# Reshaping a minibinder for a Bacteroides DUF3168 protein

The target, a DUF3168 domain-containing protein from Bacteroides: MTGISVLKSIHSLLSNNTELTAIVNNKMFPLIALSDTAFPFIVYRKGSVNIEYCKDGLIADNFNVEIIVASKTYNESVEIAEIVRNTIELKKIDNIKSIRLSSATEDFNEDTYIQYLTFDTKISL

The starting binder, 79 residues long: GYEEARRVGQESLAAAKAVEPKTPEVARFRAELIDFAQEFLDATAGMDPAEDKGKFEEIYEWFMIPARQVLAELRKRNQ

Co-folded model of the target and the binder:
């Protein structure tokens, strides 16, 4: 039950996707990107943790994972976000039982198009 | 080794806590870095250096090397 394991698993899925790395290369950073990073790039971070009780009384931990796409064009930001979603949504890897997109929002800041994707992950105990 | 990596993690955590944020952005990233470093320390606290070396090294390289870079970036943005 650690956010480290969830982030590592998701990073592994993303970094092994050749369609994605053809666009962003290895520019996938935890928390914040380095100041001189050329666009496009991806930032990932742990969001909130929710504890969920199922009808059988089993406790399941849900981790929110935020994937942030930054690009100089709107169309590229959307293309990358779609690849990210397709790469990780509904995947089962390591102890992650489900990954589902729960929020997708857009922003434009400092001449940069940003896609904020939040995924809910369920972890087996 | 394991002892040195644990010490680096603890030093990174202490260094992140010592940052006094000048902006809400830096404050948010500081809080996230503290959580990130604490999770590393928690995940590695029960490891046996002799039996878990490969797993520890994987977590260290993936997690703490980027976290140290994030700390440096945090300080740069807080200037």
């Amino acid at each position: 039950m650690t956010g480290i394991s969830v982030l590592k698993s998701i990073h592994s899925l993303l970094s092994n996707n050749t369609e994605l790395t053809a666009i962003v290369n290895n520019k996938m950073f935890p928390l914040i990107a380095l100041s001189d990073t050329a666009f496009p790039f991806i930032v990932y971070r742990k969001g909130s943790v929710n504890i969920e009780y199922c009808k059988d009384g089993l406790i399941a931990d849900n981790f929110n994972v935020e994937i942030i796409v930054a690009s100089k064009t709107y169309n590229e930001s959307v293309e990358i976000a779609e690849i990210v979603r397709n790469t990780i949504e509904l995947k089962k890897i390591d102890n992650i039982k489900s990954i589902r997109l729960s929020s997708a929002t857009e922003d434009f800041n400092e001449d940069t198009y940003i896609q904020y994707l939040t995924f809910d992950t369920k972890i087996s105990l | 080794g394991y002892e040195e990596a644990r010490r680096v993690g603890q030093e990174s955590l202490a260094a992140a806590k010592a940052v006094e944020p000048k902006t809400p952005e830096v404050a948010r990233f500081r809080a996230e870095l503290i959580d990130f470093a604490q999770e590393f320390l928690d995940a590695t606290a029960g490891m046996d250096p002799a039996e878990d070396k490969g797993k520890f090294e994987e977590i260290y390289e993936w997690f703490m090397i980027p976290a140290r870079q994030v700390l440096a970036e945090l300080r740069k943005r807080n200037q």

The site takes in the target's helical Ile4, Leu7, Lys8 and His11, the stretch from Pro30 to Asp36, and a strand carrying Tyr44, Arg45 and Lys46. Every structure and outcome here is computed, and none is measured. All swaps are in the binder, and each variant is built on and compared with the running best, initially the starting sequence.

## Glu39 to Asp, Pro66 to Asn

Should we expect this pair to boost binding? Yes, a large boost is predicted.

The starting binder has no convincing placement on the target. Now Asp39, on the binder's second helix, touches the target's Ile4 and forms a salt bridge with Lys46, while Asn66, on the third helix, rests on Pro30. Removing a helix-disrupting proline may help, though the swaps aren't tested separately. Both carry forward.

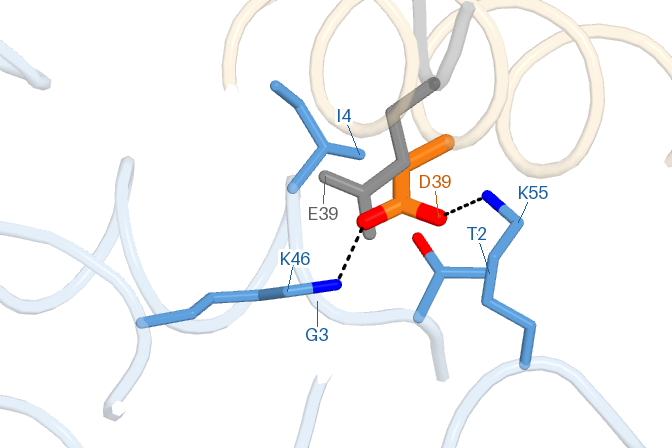
Glu39 to Asp near the target's Ile4 and Lys46, with the old side chain gray, the new one orange and target residues blue. Each close-up shows one of several predicted models, with close polar atoms joined by dashes; some don't hold up in repeat predictions, and the text doesn't count them.

## Glu58 to Asp, Lys76 to Tyr

What is the expected affinity change for this variant? None to speak of.

Either acid at 58 only grazes the target's Lys8, and Tyr76 lies against Ser35 as the lysine did. A few contacts appear elsewhere without shifting the outcome, so the running best stands.

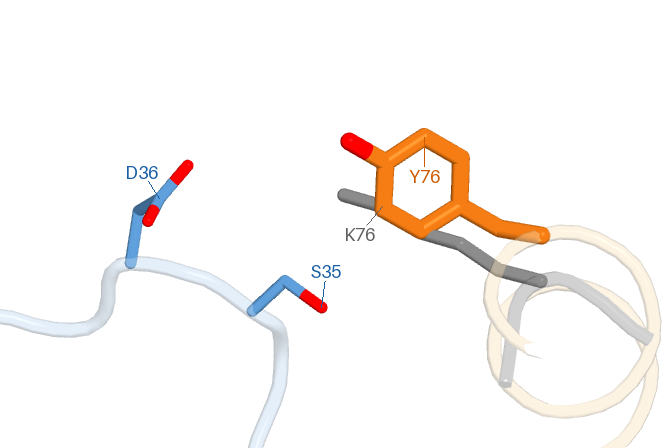
Lys76 to Tyr beside the target's Ser35 and Asp36.

## Lys55 to Phe, Val70 to Leu

What's the predicted binding outcome of these two swaps? An improvement.

Lys55, in a binder loop, had no lasting contact, whereas Phe55 reaches the target's Asp94. Leu70 keeps valine's hydrophobic contact with Leu31 but gives up Ile32. The binder's Glu32 and Glu58 also gain salt bridges to the target's Arg45 and Lys8, so the benefit may be partly indirect. This becomes the running best.

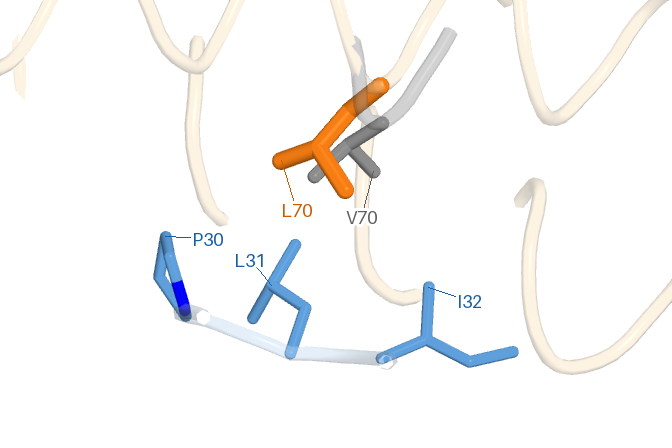
Val70 to Leu by the target's Pro30, Leu31 and Ile32.

## Phe55 to Leu, Glu58 to Ile, Glu73 to Gln, Arg77 to Ala

Any binding penalty from this set? Yes, a large predicted penalty, with no reliable binding position left.

Glu58 paired with the target's Lys8, Glu73 hydrogen-bonded to Ser35, and Arg77 to the Ala33 backbone. Isoleucine and alanine side chains cannot make such bonds, which plausibly matters more than trimming Phe55.

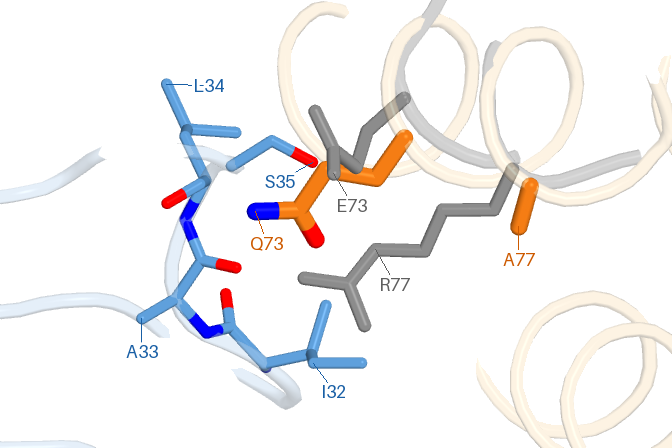
Glu73 to Gln and Arg77 to Ala, overlaid on the earlier pose, with target residues Ile32 to Ser35.

## Phe36 to Ile, Asp39 to Pro

What would you expect this pair to do to binding strength? Probably weaken it greatly.

The binder no longer docks convincingly. Phe36 spanned the target's Ile4, Pro30 and Leu31, a lot for isoleucine to cover. Proline cannot replace Asp39's salt bridge to Lys46, and may kink the second helix too.

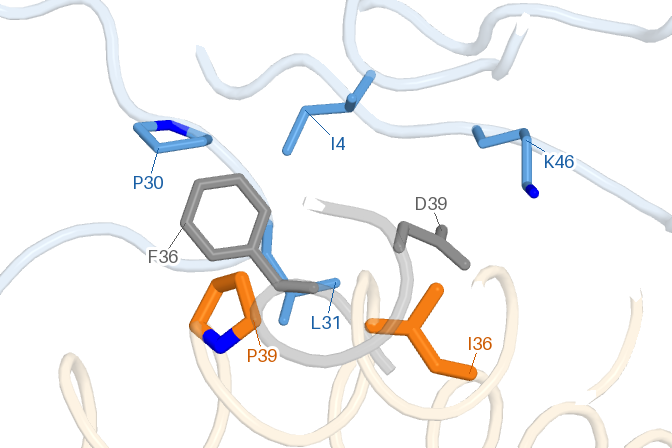
Phe36 to Ile and Asp39 to Pro with the target's Ile4, Pro30, Leu31 and Lys46.

## Glu32 to Lys, Asp39 to Glu, Phe40 to Tyr, Phe55 to Tyr

Do these swaps damage the interface? No, predicted binding holds about level.

Lys32 trades a salt bridge with the target's Arg45 for a like-charge encounter, yet the variant copes. The other swaps are conservative: Glu39 still pairs with Lys46, Tyr40 brushes Ile4 as before, and Tyr55 adds Lys8 to its Asp94 contact. None is kept.

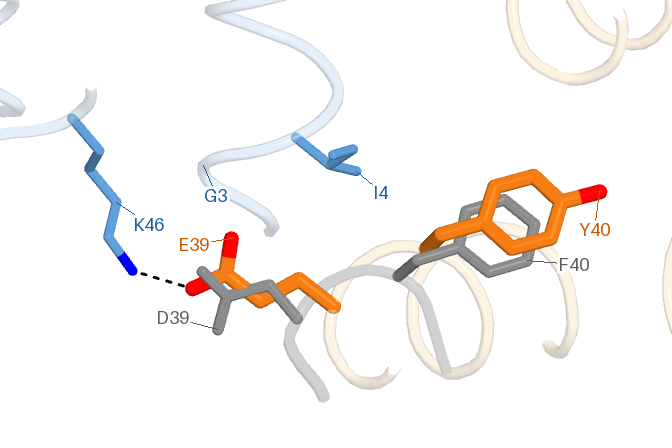
Asp39 to Glu and Phe40 to Tyr near the target's Ile4 and Lys46.

## Phe36 to Val, Asp39 to Tyr

Should we expect a boost from this pair? No, expect a steep decline.

The model finds no dependable placement. Valine is much smaller than the ring that lay across the target's Ile4, Pro30 and Leu31, and tyrosine offers Lys46 no negative charge. Either loss could be responsible.

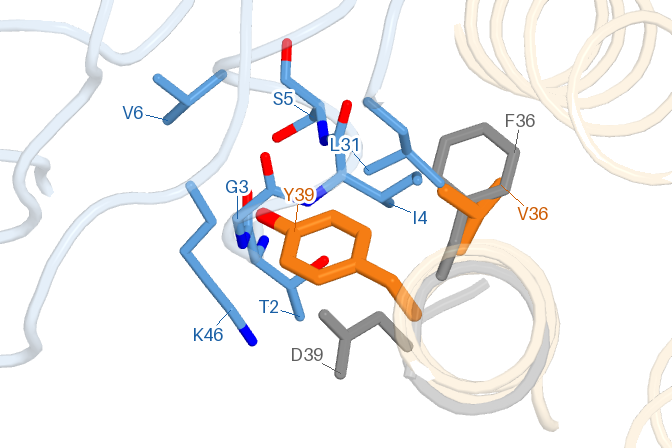
Phe36 to Val and Asp39 to Tyr, overlaid on the earlier pose, with the target's Ile4, Leu31 and Lys46.

## Glu4 to Ala, Glu32 to Met, Phe56 to Asp, Ile59 to Thr

How is affinity expected to change here? It increases.

Met32 exchanges the salt bridge to the target's Arg45 for packing on Leu31, a natural partner for a flexible, greasy side chain. Thr59 touches Lys8 as isoleucine did, and binder positions 4 and 56 make no steady contact before or after. The binder's Phe36 gains the target's Leu7, while Phe40 and Phe55 settle on Ile4, the latter leaving Asp94. Better hydrophobic packing may explain the gain, though no single swap can claim it. All four join the running best.

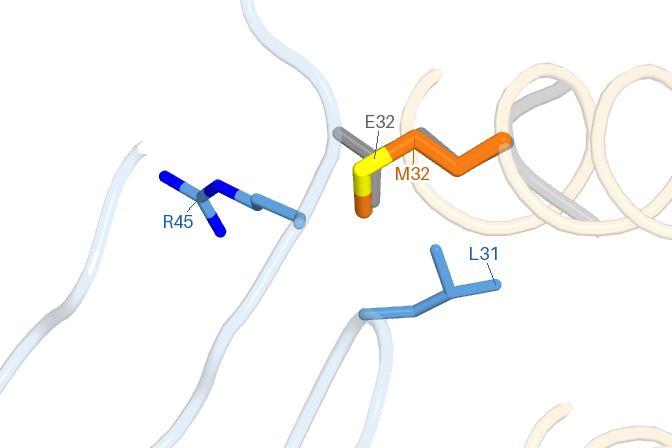
Glu32 to Met with the target's Leu31 and Arg45.

## Phe29 to Asn, Phe40 to Lys, Phe55 to Met, Glu73 to Met

What does the prediction say about binding? A severe reduction, with no trustworthy docked structure.

The rings covering the target's Ile32 (Phe29) and Ile4 (Phe40 and Phe55) all go, two of them to polar residues. Methionine also cannot reproduce Glu73's hydrogen bonds to Ser35.

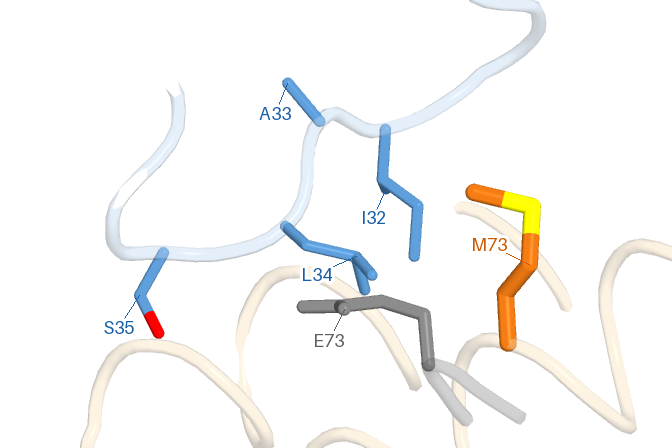
Glu73 to Met alongside target residues Ile32 to Ser35.

## Phe40 to Leu, Glu58 to Val

Is there a binding penalty for this pair? Yes, one is predicted.

Leu40 hardly reaches the target's Ile4, and Val58 loses the salt bridge and most of the contact with Lys8. New packing elsewhere, including on the target's Pro30, apparently doesn't compensate.

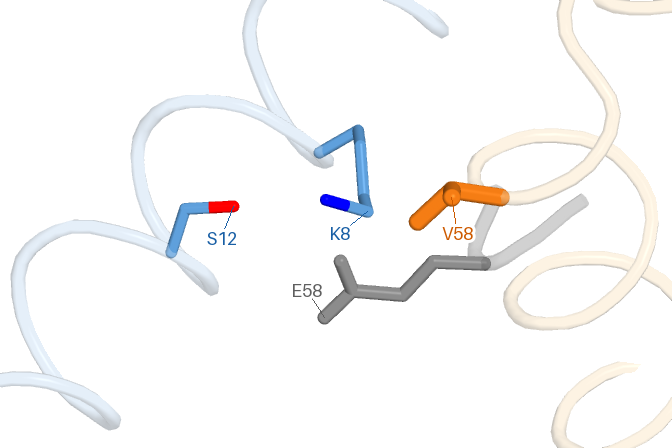
Glu58 to Val near the target's Lys8 and Ser12.

## Phe29 to Leu, Phe40 to Val, Phe63 to Lys, Glu73 to Pro

What are these swaps likely to do to binding? Probably weaken it sharply.

No credible pose survives. Smaller side chains replace the rings on the target's Ile32 and Ile4, and proline removes the Ser35 hydrogen bonds while probably straining the third helix. Phe63 only skimmed Ile4, so its replacement might matter more for the binder's fold.

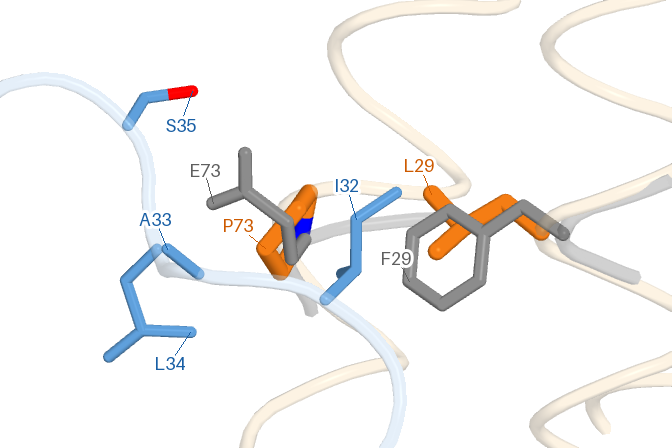
Glu73 to Pro and Phe29 to Leu, overlaid on the earlier pose, with target residues Ile32 to Ser35.

## Met32 to Ile, Glu58 to Gln, Leu70 to Ile, Lys76 to Leu

Does this set harm the interface? Yes, binding likely suffers badly.

Ile32 of the binder still meets the target's Leu31, but Ile70 nearly loses it. Gln58 and Leu76 lack the charges that paired with the target's Lys8 and Asp36, and the binder's Asp35 lets go of Lys46. Similar size seems a poor substitute for matching charge and shape.

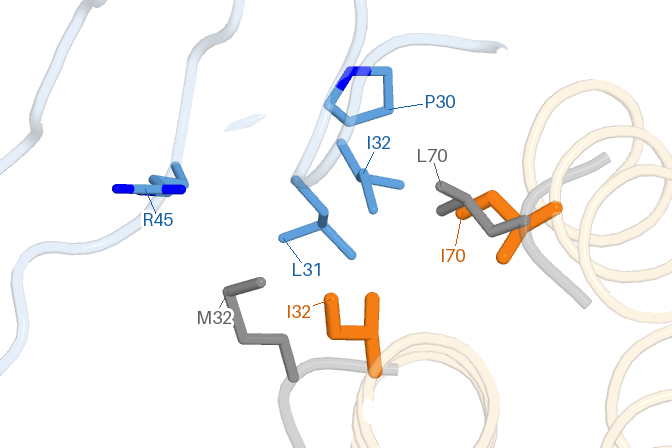
Leu70 to Ile and Met32 to Ile around the target's Pro30, Leu31, Ile32 and Arg45.

## Leu70 to Phe, Arg77 to Pro

Might this pair boost binding? No, expect a large decline.

The binder shifts, with Phe70 on the target's Leu34 instead of Leu31. Pro77 retains neither arginine's packing on Ile32 nor its hydrogen bond to Ala33. Both salt bridges to the target's Lys46 also vanish, suggesting that trouble here spreads across the interface.

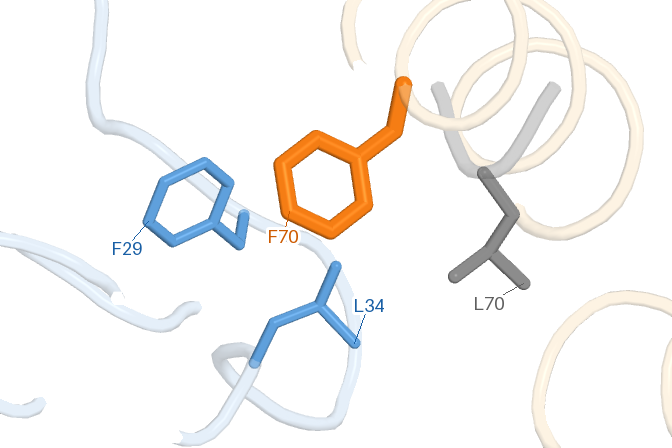
Leu70 to Phe, with the old binder overlaid on the new pose, near the target's Phe29 and Leu34.

## Ala43 to Gln, Glu58 to Tyr

What affinity change should we expect? A decrease.

Gln43 keeps alanine's contact with the target's Thr2, adds Ile4 and hydrogen-bonds to the Met1 backbone. Tyr58 lies against Lys8 and Ser12. However, the Glu58 salt bridge is gone, as is Asp39's to the target's Lys46, and the extra contacts appear to be worth less.

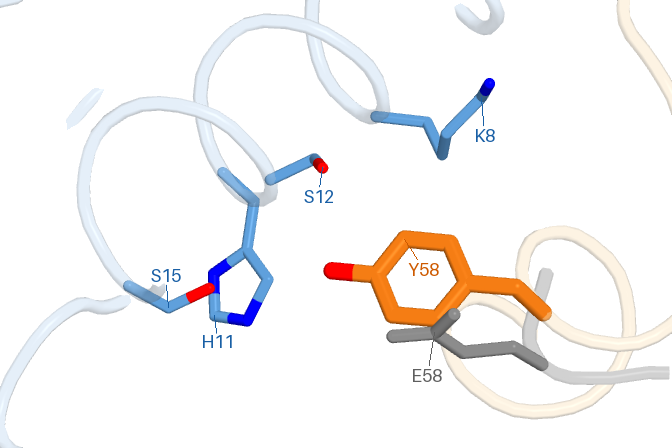
Glu58 to Tyr by the target's Lys8, His11, Ser12 and Ser15.

## Phe29 to Leu, Ala43 to Leu

What's the modelled binding outcome of two new leucines? A large reduction.

Leu29 scarcely reaches the target's Ile32, which the ring packed against. Leu43 contacts Ile4 instead of Thr2, and its bulk may fit poorly there. The contacts alone don't explain so large a drop.

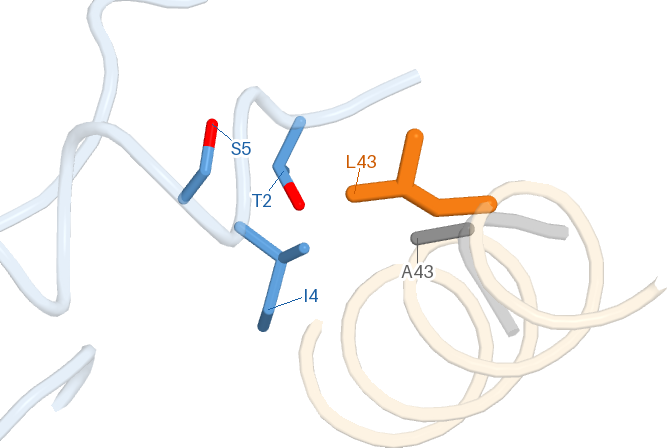
Ala43 to Leu near the target's Thr2, Ile4 and Ser5.

## Arg28 to Thr, Phe36 to Ile

Any penalty from these two? Yes, binding is predicted to weaken.

Thr28 removes a positive charge close to the target's Arg45, which ought to help, but makes no stable contact itself. Ile36 keeps Ile4 and Leu31 while losing Leu7. That shorter reach is the likelier cause.

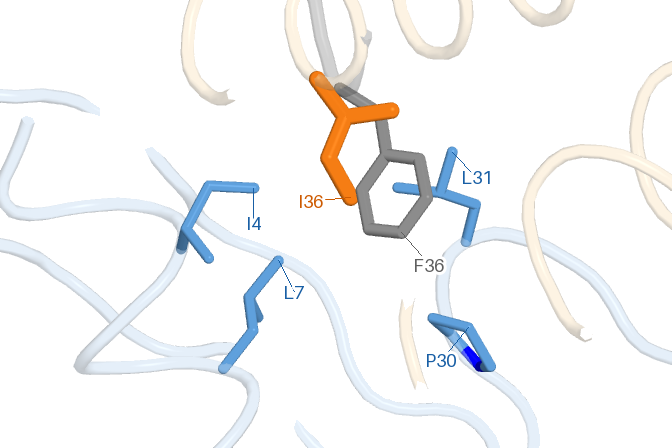
Phe36 to Ile among the target's Ile4, Leu7, Pro30 and Leu31.

## Phe36 to Met, Thr59 to Ile, Asn66 to Ser, Arg77 to Lys

What would you expect of binding strength here? Probably a big drop.

Met36 holds only the target's Leu31, losing Ile4 and Leu7. Ser66 slips back from Pro30, and Lys77 stays on Ile32 without arginine's hydrogen bond to Ala33. Ile59 still touches Lys8. Several mild-looking losses probably add up.

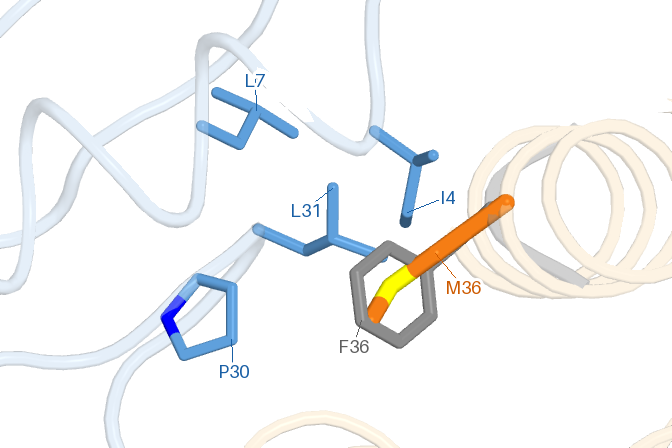
Phe36 to Met with the target's Ile4, Leu7, Pro30 and Leu31.

## Phe29 to Leu, Asp35 to Gln, Asp39 to Thr, Trp62 to Gln

Is the interface damaged by this combination? Yes, predicted binding suffers heavily, and the placement becomes uncertain.

Trp62, on the third helix, packed against the target's Ile4, Leu7, Lys8, His11 and Tyr44 and hydrogen-bonded to Tyr44. Glutamine has nothing like that surface. Both acids facing Lys46 and the ring on Ile32 go too, so the blame can't be divided.

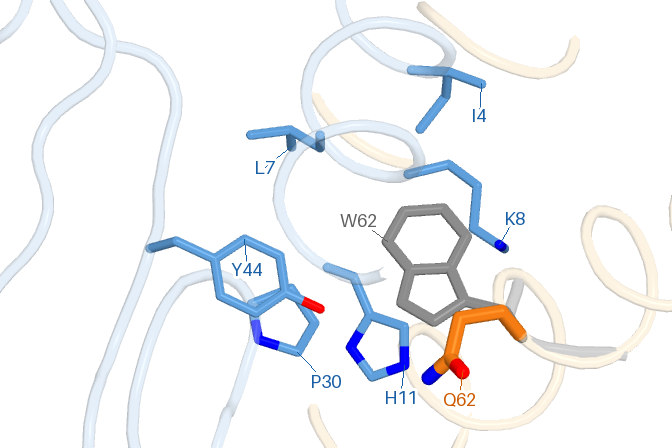
Trp62 to Gln, overlaid on the earlier pose, with the target's Ile4, Leu7, Lys8, His11 and Tyr44.

## Glu58 to Ile, Leu70 to Phe

Should we expect stronger binding from this pair? No, expect a steep decline.

Ile58 has no charge for the target's Lys8 and hardly contacts it. Phe70 spreads over Pro30, Leu31 and Ile32, but the binder's Phe36 loses Leu7, hinting that the larger ring disturbs nearby packing.

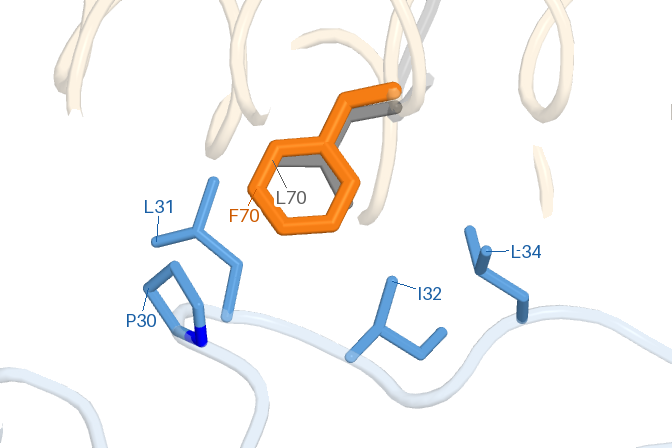
Leu70 to Phe against the target's Pro30, Leu31, Ile32 and Leu34.

## What this target wants

The best design overall is the variant that introduced Ala4, Met32, Asp56 and Thr59, on top of Asp39, Asn66, Phe55 and Leu70. It has a confidently modelled interface and is predicted to bind far better than the start.

Its sequence: GYEAARRVGQESLAAAKAVEPKTPEVARFRAMLIDFAQDFLDATAGMDPAEDKGFDEETYEWFMINARQLLAELRKRNQ

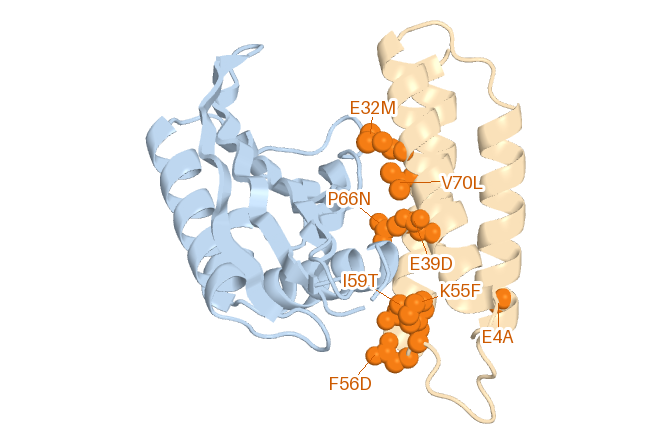
The final complex, with the target pale blue, the binder pale orange and side chains that differ from the start as orange spheres.

The predictions favor broad aromatic cover of the target's hydrophobic residues: Trp62 across the Ile4 to His11 helix and Tyr44, Phe36 spanning Ile4, Leu7 and Leu31, Phe40 and Phe55 on Ile4, and Phe29 on Ile32. Met32 and Leu70 suit the target's Leu31, Asn66 suits Pro30, and a small Ala43 sits by Thr2.

Around that core, they favor binder acids at 35 and 39 for the target's Lys46, and at 58 for Lys8. On the third helix, Glu73 bonds to the target's Ser35, Lys76 pairs with Asp36, and Arg77 holds the Ala33 backbone.

They disfavor shrinking the aromatics, neutralizing those acids, adding bulk at 43, replacing Leu70 with Phe or Ile, and putting proline in the contact helices. Because swaps always came in groups, these are patterns across variants, and each individual preference remains an inference.